User: The target is a bacterial sulfur relay protein of the TusE/DsrC/DsvC family.

Target sequence: MPNAVLAGIEVEVNDEGFFEDPTQWTEEMATELADIYGVPTPLTDQHWTVLHFMRQEFFEKGTGPTVRKLGKTSGVTVKELYQLFPKGPAKLAARVAGIPKPRGCI

Starting 74-residue minibinder: DRELRRIERLYARYRRLVRRKKARERNGEEEDEELEEEIDITGQSLLEAMHRYFIENGLDFDLFIELAELIMAL

In silico complex, binder last:
């Protein structure tokens, strides 16, 4: 299994770079992941709202939310999601939030 | 165009699933969790395919957002 070092800690990631164990995640790791994957920095209150919603949904439902669910329930619009997390907001937000890739994402 | 055909198939599937949901609502039936999950997954795949197509063909981002919002309001 490939490993990554984030915030000085070795974490296990899959072949696409998603966390195998989401409980290892810290907010410092999210900042590093944002820099690595091209999320606009510094992370704003809206970024953190989305990241924590992603994690809450994953721990409650077993999968991260889609853009449709985020747009309905997170308080952040679809346009804002694409601005905060360019190129694939559900996938990119899940990556930075240290949860597995949401279903329906390629 | 292969990518457009994939988008068309995803859109057709998305529309069929949404029509099923609306029919259940009109009939007073309870929300079907499996149907909701299928709508979410299909919608996610559809938006991803559309966005990639817009990027690869240099199409306008604001137009993509308008279409995405219309689709999700269905």
């Amino acid at each position: 299994m490939p490993n990554a070092v984030l915030a000085g800690i070795e974490v296990e990631v899959n072949d696409e770079g998603f966390f195998e164990d989401p409980t290892q995640w810290t907010e410092e790791m999210a900042t590093e992941l944002a820099d690595i994957y091209g999320v606009p920095t510094p992370l704003t209150d809206q970024h953190w709202t989305v990241l924590h919603f992603m994690r809450q949904e994953f721990f409650e439902k077993g999968t991260g939310p889609t853009v449709r669910k985020l747009g309905k329930t997170s308080g952040v619009t679809v346009k804002e999601l694409y601005q905060l997390f360019p190129k694939g907001p559900a996938k990119l937000a899940a990556r930075v939030a240290g949860i597995p890739k949401p279903r329906g994402c390629i | 165009d292969r990518e457009l055909r994939r988008i068309e198939r995803l859109y057709a599937r998305y529309r069929r699933l949404v029509r099923r949901k609306k029919a259940r609502e009109r009939n007073g039936e309870e929300e079907d969790e499996e149907l909701e999950e299928e709508i979410d997954i299909t919608g996610q795949s559809l938006l991803e395919a559309m966005h990639r197509y817009f990027i690869e063909n240099g199409l306008d981002f604001d137009l993509f957002i308008e279409l995405a919002e219309l689709i999700m309001a269905l």

What is the site like?

Reply: It combines a basic helical surface, including target R68, K72 and K79, with nonpolar V67 and V78, aromatic Y82, and the tail from R103 to I106. The binder meets it mainly through helices 2 and 3. All structures and outcomes here are computed predictions, unchecked by experiment.

User: Predict the direction in which E48V/F64D/I65D shifts affinity.

Reply: Downward; predicted affinity drops sharply. Binder E48 originally hydrogen-bonds to the target's I106 backbone, while F64 and I65 lie against target Y82. The variant cannot be placed reliably. Burying carboxylates may be costly, but no substitution is isolated. The starting design remains the template, the best design so far and the basis for the next trial.

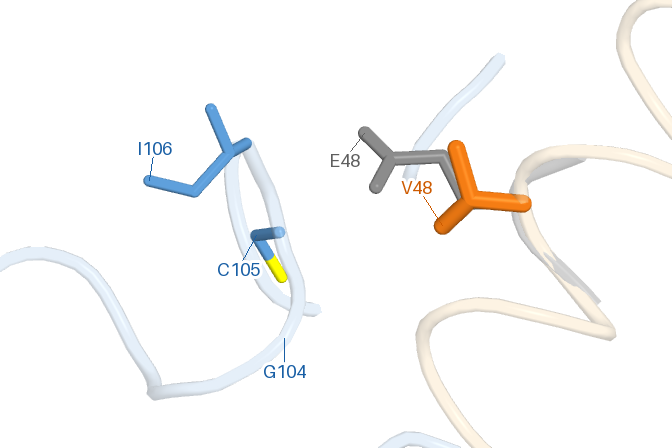
E48V near target G104, C105 and I106, with the old side chain gray, the new one orange and target residues blue. The close-ups each come from a single predicted structure, whose polar contacts are dashed; a bond that most other predictions lack is treated as absent in the text.

User: Should I expect E37D/Q44K/E48R to boost binding?

Reply: No, expect a steep decline. In the template, E37 pairs with target R103, while Q44 and E48 hydrogen-bond to target backbone. No dependable complex emerges, perhaps because the added positive charges face an already basic site.

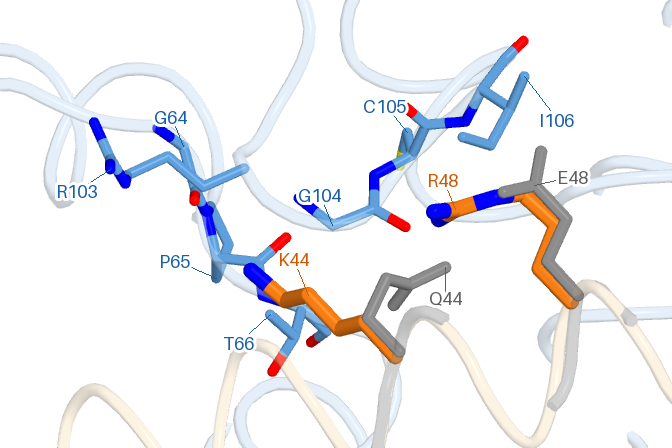
Q44K/E48R overlaid on the template's pose, near target T66 and R103 to I106.

User: If we make S45M/H51Y, do we lose affinity?

Reply: No, a gain is predicted, and this becomes the template. Binder position 45 trades a hydrogen bond to target G104's backbone for packing there. Y51, like the histidine, rests against target Y82 and K87. Binder E69 gains contact with target V78, while D62 loses its salt bridge to target K79. Larger side chains may fit more closely, though neither earns sole credit.

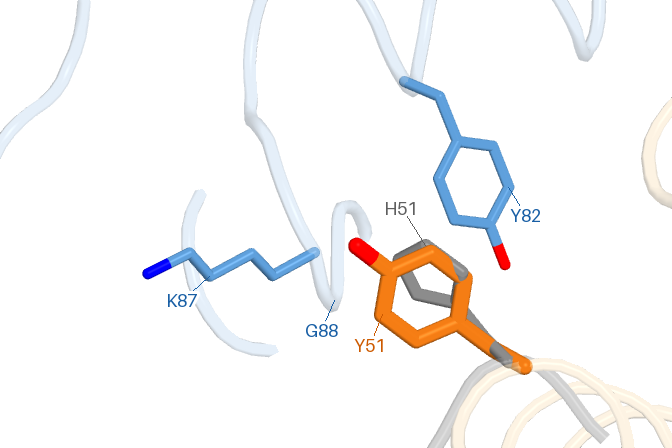
H51Y beside target Y82, K87 and G88.

User: What's the verdict on A68L/M72Q?

Reply: Unfavourable, with much weaker predicted binding. Binder A68 grazes target V78, and M72 lies against target R68. The variant's placement is uncertain; leucine might crowd the interface, or glutamine might pack less well than methionine.

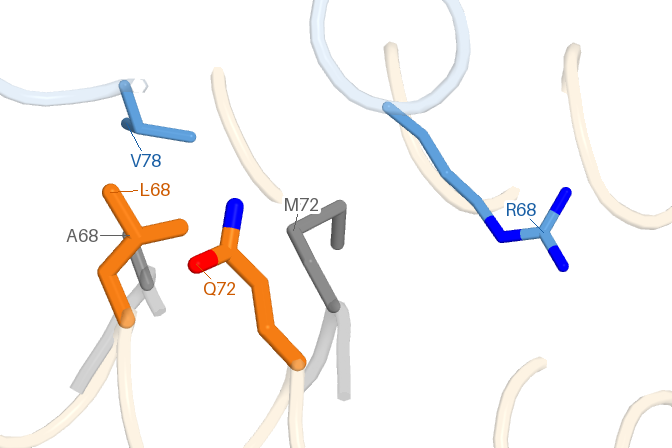
A68L/M72Q overlaid on the template's pose, near target R68 and V78.

User: Which way does Y14H/Q44D/F61L shift affinity?

Reply: Far downward, in the prediction. Binder position 14 loses its hydrogen bond to target R68, and position 61 leaves target Y82. D44 hydrogen-bonds to the target's V67 and R68 backbone but no longer reaches G104 or C105. The lost contacts may outweigh the added bond.

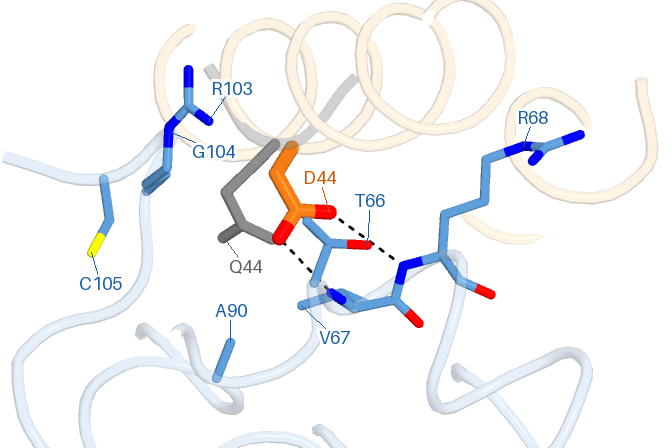
Q44D among target T66, V67, R68, G104 and C105.

User: Should I expect L47P to strengthen binding?

Reply: No, expect a large decline. Binder L47 makes a hydrophobic contact with target V67, and the proline variant has no convincing docked arrangement. Proline lacks a backbone NH, so it probably disrupts helix 2 as well as removing that packing.

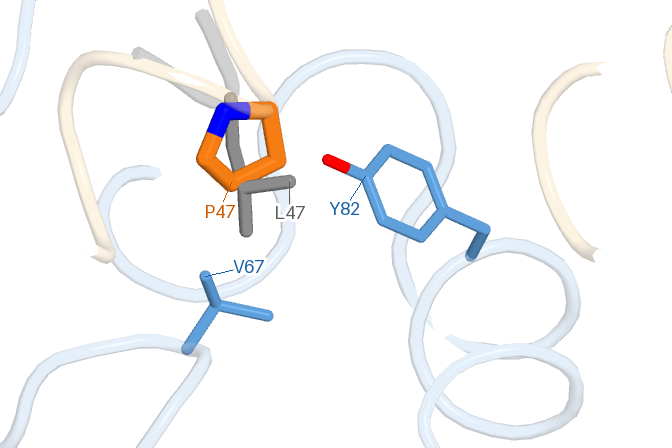
L47P near target V67 and Y82.

User: If we make E48V alone, do we lose affinity?

Reply: Yes, predicted affinity falls. Valine still touches target C105 but cannot reproduce glutamate's hydrogen bond to the I106 backbone. This suggests that the polar interaction matters beyond simply filling space.

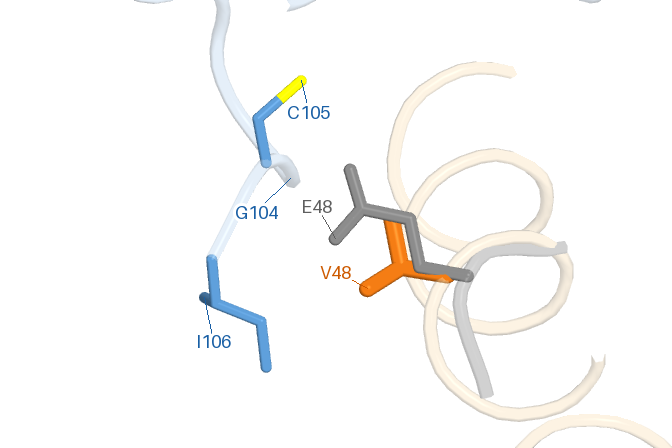
E48V beside target G104, C105 and I106.

User: What's the verdict on K21E/D40R/D62G?

Reply: Unfavourable: modelled binding is far weaker. In the template, K21 sits near like-charged target R68, D40 forms a salt bridge with that arginine, and D62 only brushes target K79. The variant lacks a trustworthy pose. Repulsion from R40 could overwhelm any relief from E21, and glycine may loosen helix 3.

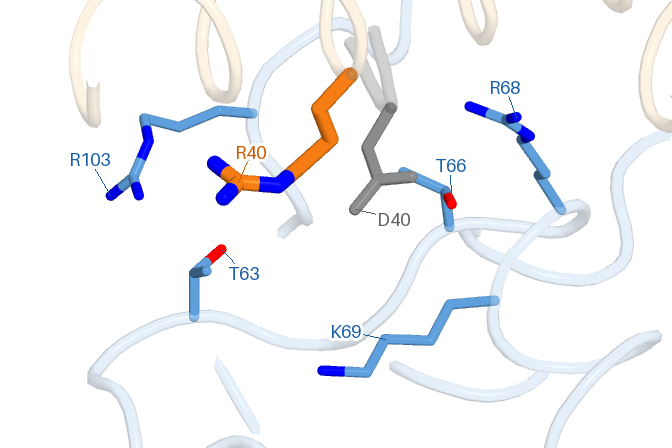
D40R near target T66, R68, K69 and R103.

User: Predict how Y14K/Q44S/F61L moves affinity.

Reply: Downward; a large drop is expected. Binder K14 puts positive charge beside target R68 in place of a hydrogen bond. Short S44 retains only target T66, and L61 misses Y82. Binder E36 and I39 also lose target R68, and L47 loses V67, so the damage appears widespread.

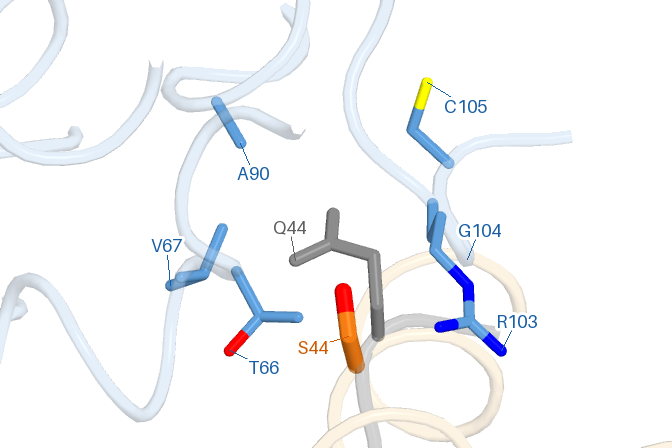
Q44S among target T66, V67, G104 and C105.

User: Should I expect a boost from E69L?

Reply: No, expect much weaker binding. Leucine touches target V78 as glutamate does. Binder D62 and M72 gain contacts with target K79 and V78 respectively, while E36 loses its salt bridge to target R68. That loss may contribute, but the contacts hardly explain so large a decline.

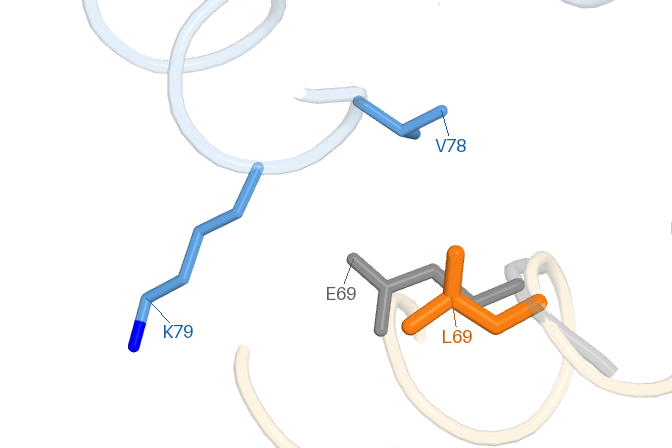
E69L beside target V78 and K79.

User: If we make E36K/M45K/M72L, does affinity suffer?

Reply: Yes, computed affinity falls steeply. Binder K45 still meets target G104, and L72 keeps the packing against target R68 while adding a backbone hydrogen bond. However, position 36 loses its salt bridge to R68, and binder D40 and E69 lose packing against target T66 and V78 respectively. Extra positive charge is a plausible cause.

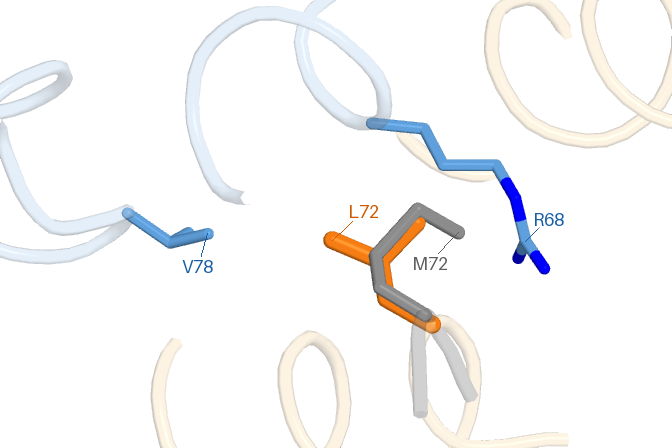
M72L near target R68 and V78.

User: What's the verdict on Y51Q?

Reply: Favourable: predicted binding improves, making this the template. Glutamine gives up target Y82, keeps K87 and hydrogen-bonds to the G88 backbone. Its flexible amide may suit this loop better than a ring. Binder E66 also gains a salt bridge to target K79, and M72 reaches target V78.

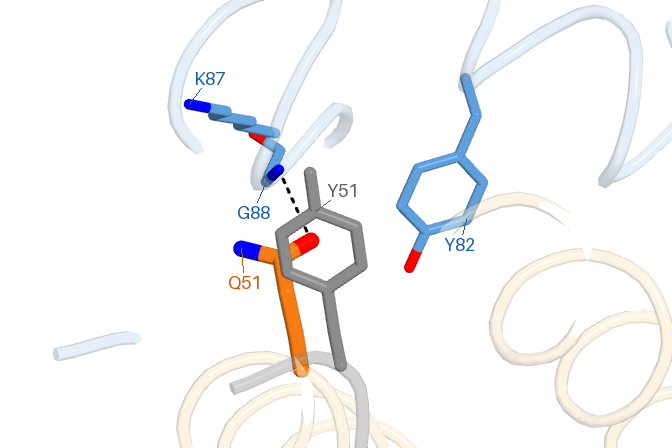
Y51Q beside target Y82, K87 and G88.

User: In which direction does E37Q shift affinity?

Reply: Neither; predicted affinity is about the same, so the template keeps E37. The salt bridge and packing with target R103 shrink to a glancing contact, suggesting this pairing contributes little overall.

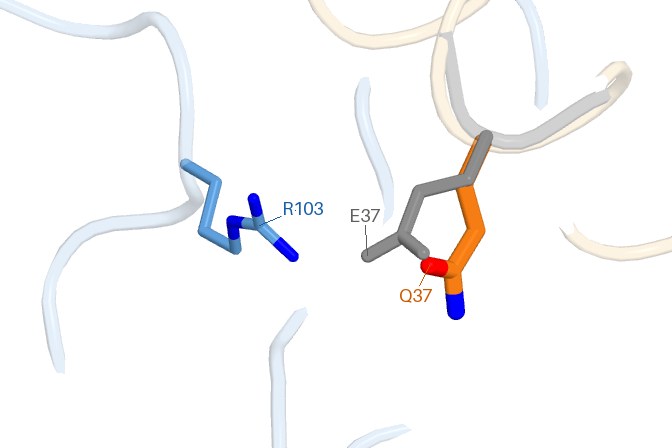
E37Q beside target R103.

User: Should I expect I7V/I39A/D62Q to boost binding?

Reply: Yes, a boost is predicted, and all three enter the template. Binder position 7 stays off the interface, A39 largely withdraws from target R68, and Q62 just grazes target K79. Elsewhere, binder Y14 hydrogen-bonds to target R68, while A73 and L74 gain backbone hydrogen bonds with target K72 and R68 respectively. Alanine may give R68 room to settle, but the trial does not isolate it.

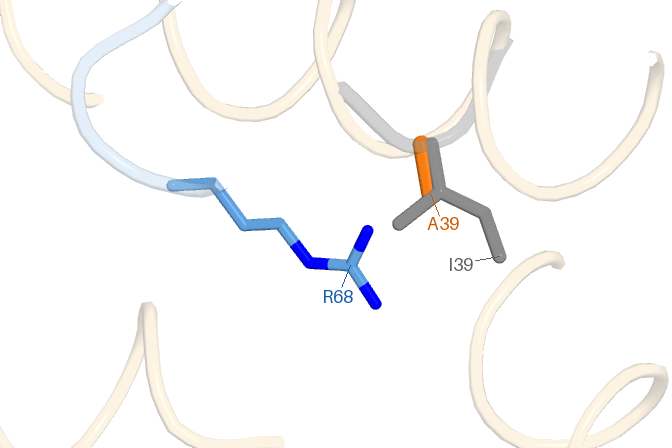
I39A beside target R68.

User: If we make Q44L/L74Y, do we lose affinity?

Reply: Yes, a heavy loss is predicted, with no reliable placement. Leucine cannot supply binder Q44's side-chain hydrogen bond to the target's V67 backbone. Binder L74 engages target R68 and K72 through backbone, which tyrosine retains, so Q44L seems the likelier cause.

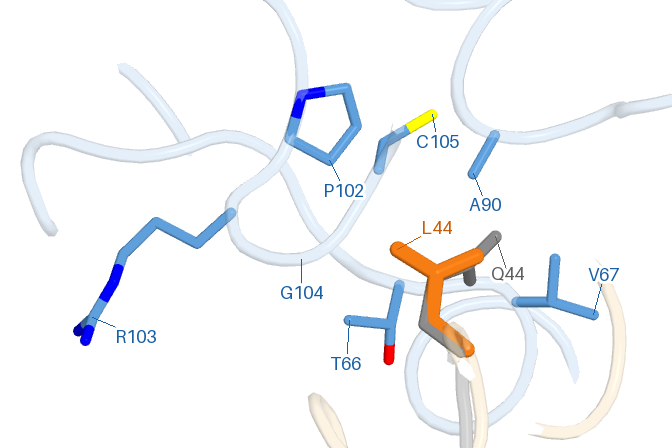
Q44L among target T66, V67, G104 and C105.

User: What's the verdict on Q44L/L47W?

Reply: Unfavourable, with far weaker binding expected. Both original binder residues contact target V67, and the variant's position is unresolved. Losing the amide, forcing in a bulky tryptophan, or both could be responsible.

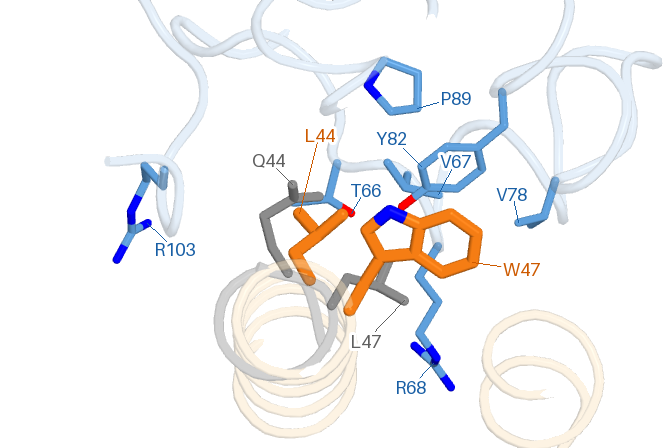
Q44L/L47W overlaid on the template's pose, near target T66, V67, V78 and Y82.

User: Which design is best overall?

Reply: The template carrying I7V/I39A/S45M/H51Q/D62Q, which is predicted to bind far better than the start, with a confidently modelled interface.

Its sequence: DRELRRVERLYARYRRLVRRKKARERNGEEEDEELEEEADITGQMLLEAMQRYFIENGLDFQLFIELAELIMAL

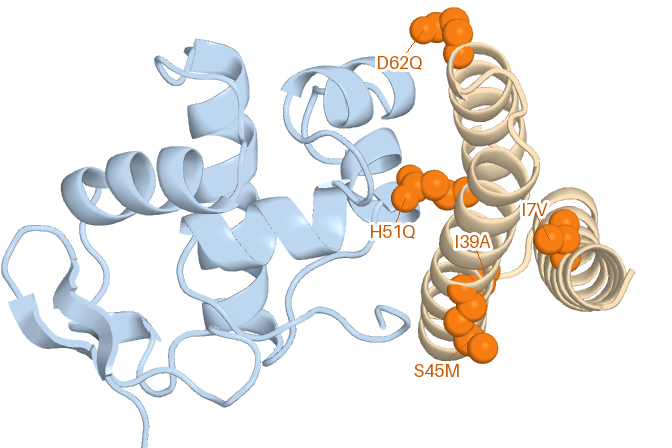
The whole final complex, with the target pale blue, the binder pale orange and side chains that differ from the start as orange spheres.

User: What does this target want from a binder?

Reply: The predictions favour a helix 2 that combines packing with hydrogen bonds to target backbone. Single substitutions support glutamate over valine at binder 48, leucine over proline at 47, and glutamine over tyrosine at 51, although Q51 retains only its packing against target K87 in the final model. Binder Q44 spans target T66, V67 and the tail; every replacement fares poorly, though always alongside other substitutions.

Around target R68, the favoured arrangement has acidic binder E36 and D40, hydrogen-bonding Y14, nonpolar M72 and possibly a small residue at 39. On helix 3, hydrophobic F61, F64 and I65 cover target Y82, while E66 and E69 meet target K79. Most of these preferences rest on contacts and combined substitutions.

The predictions argue against adding positive charge facing the site, putting charge into the patch covering target Y82, or placing proline within helix 2 or leucine at binder 69. They tolerate losing binder E37's salt bridge, so a visible contact is not necessarily an important one.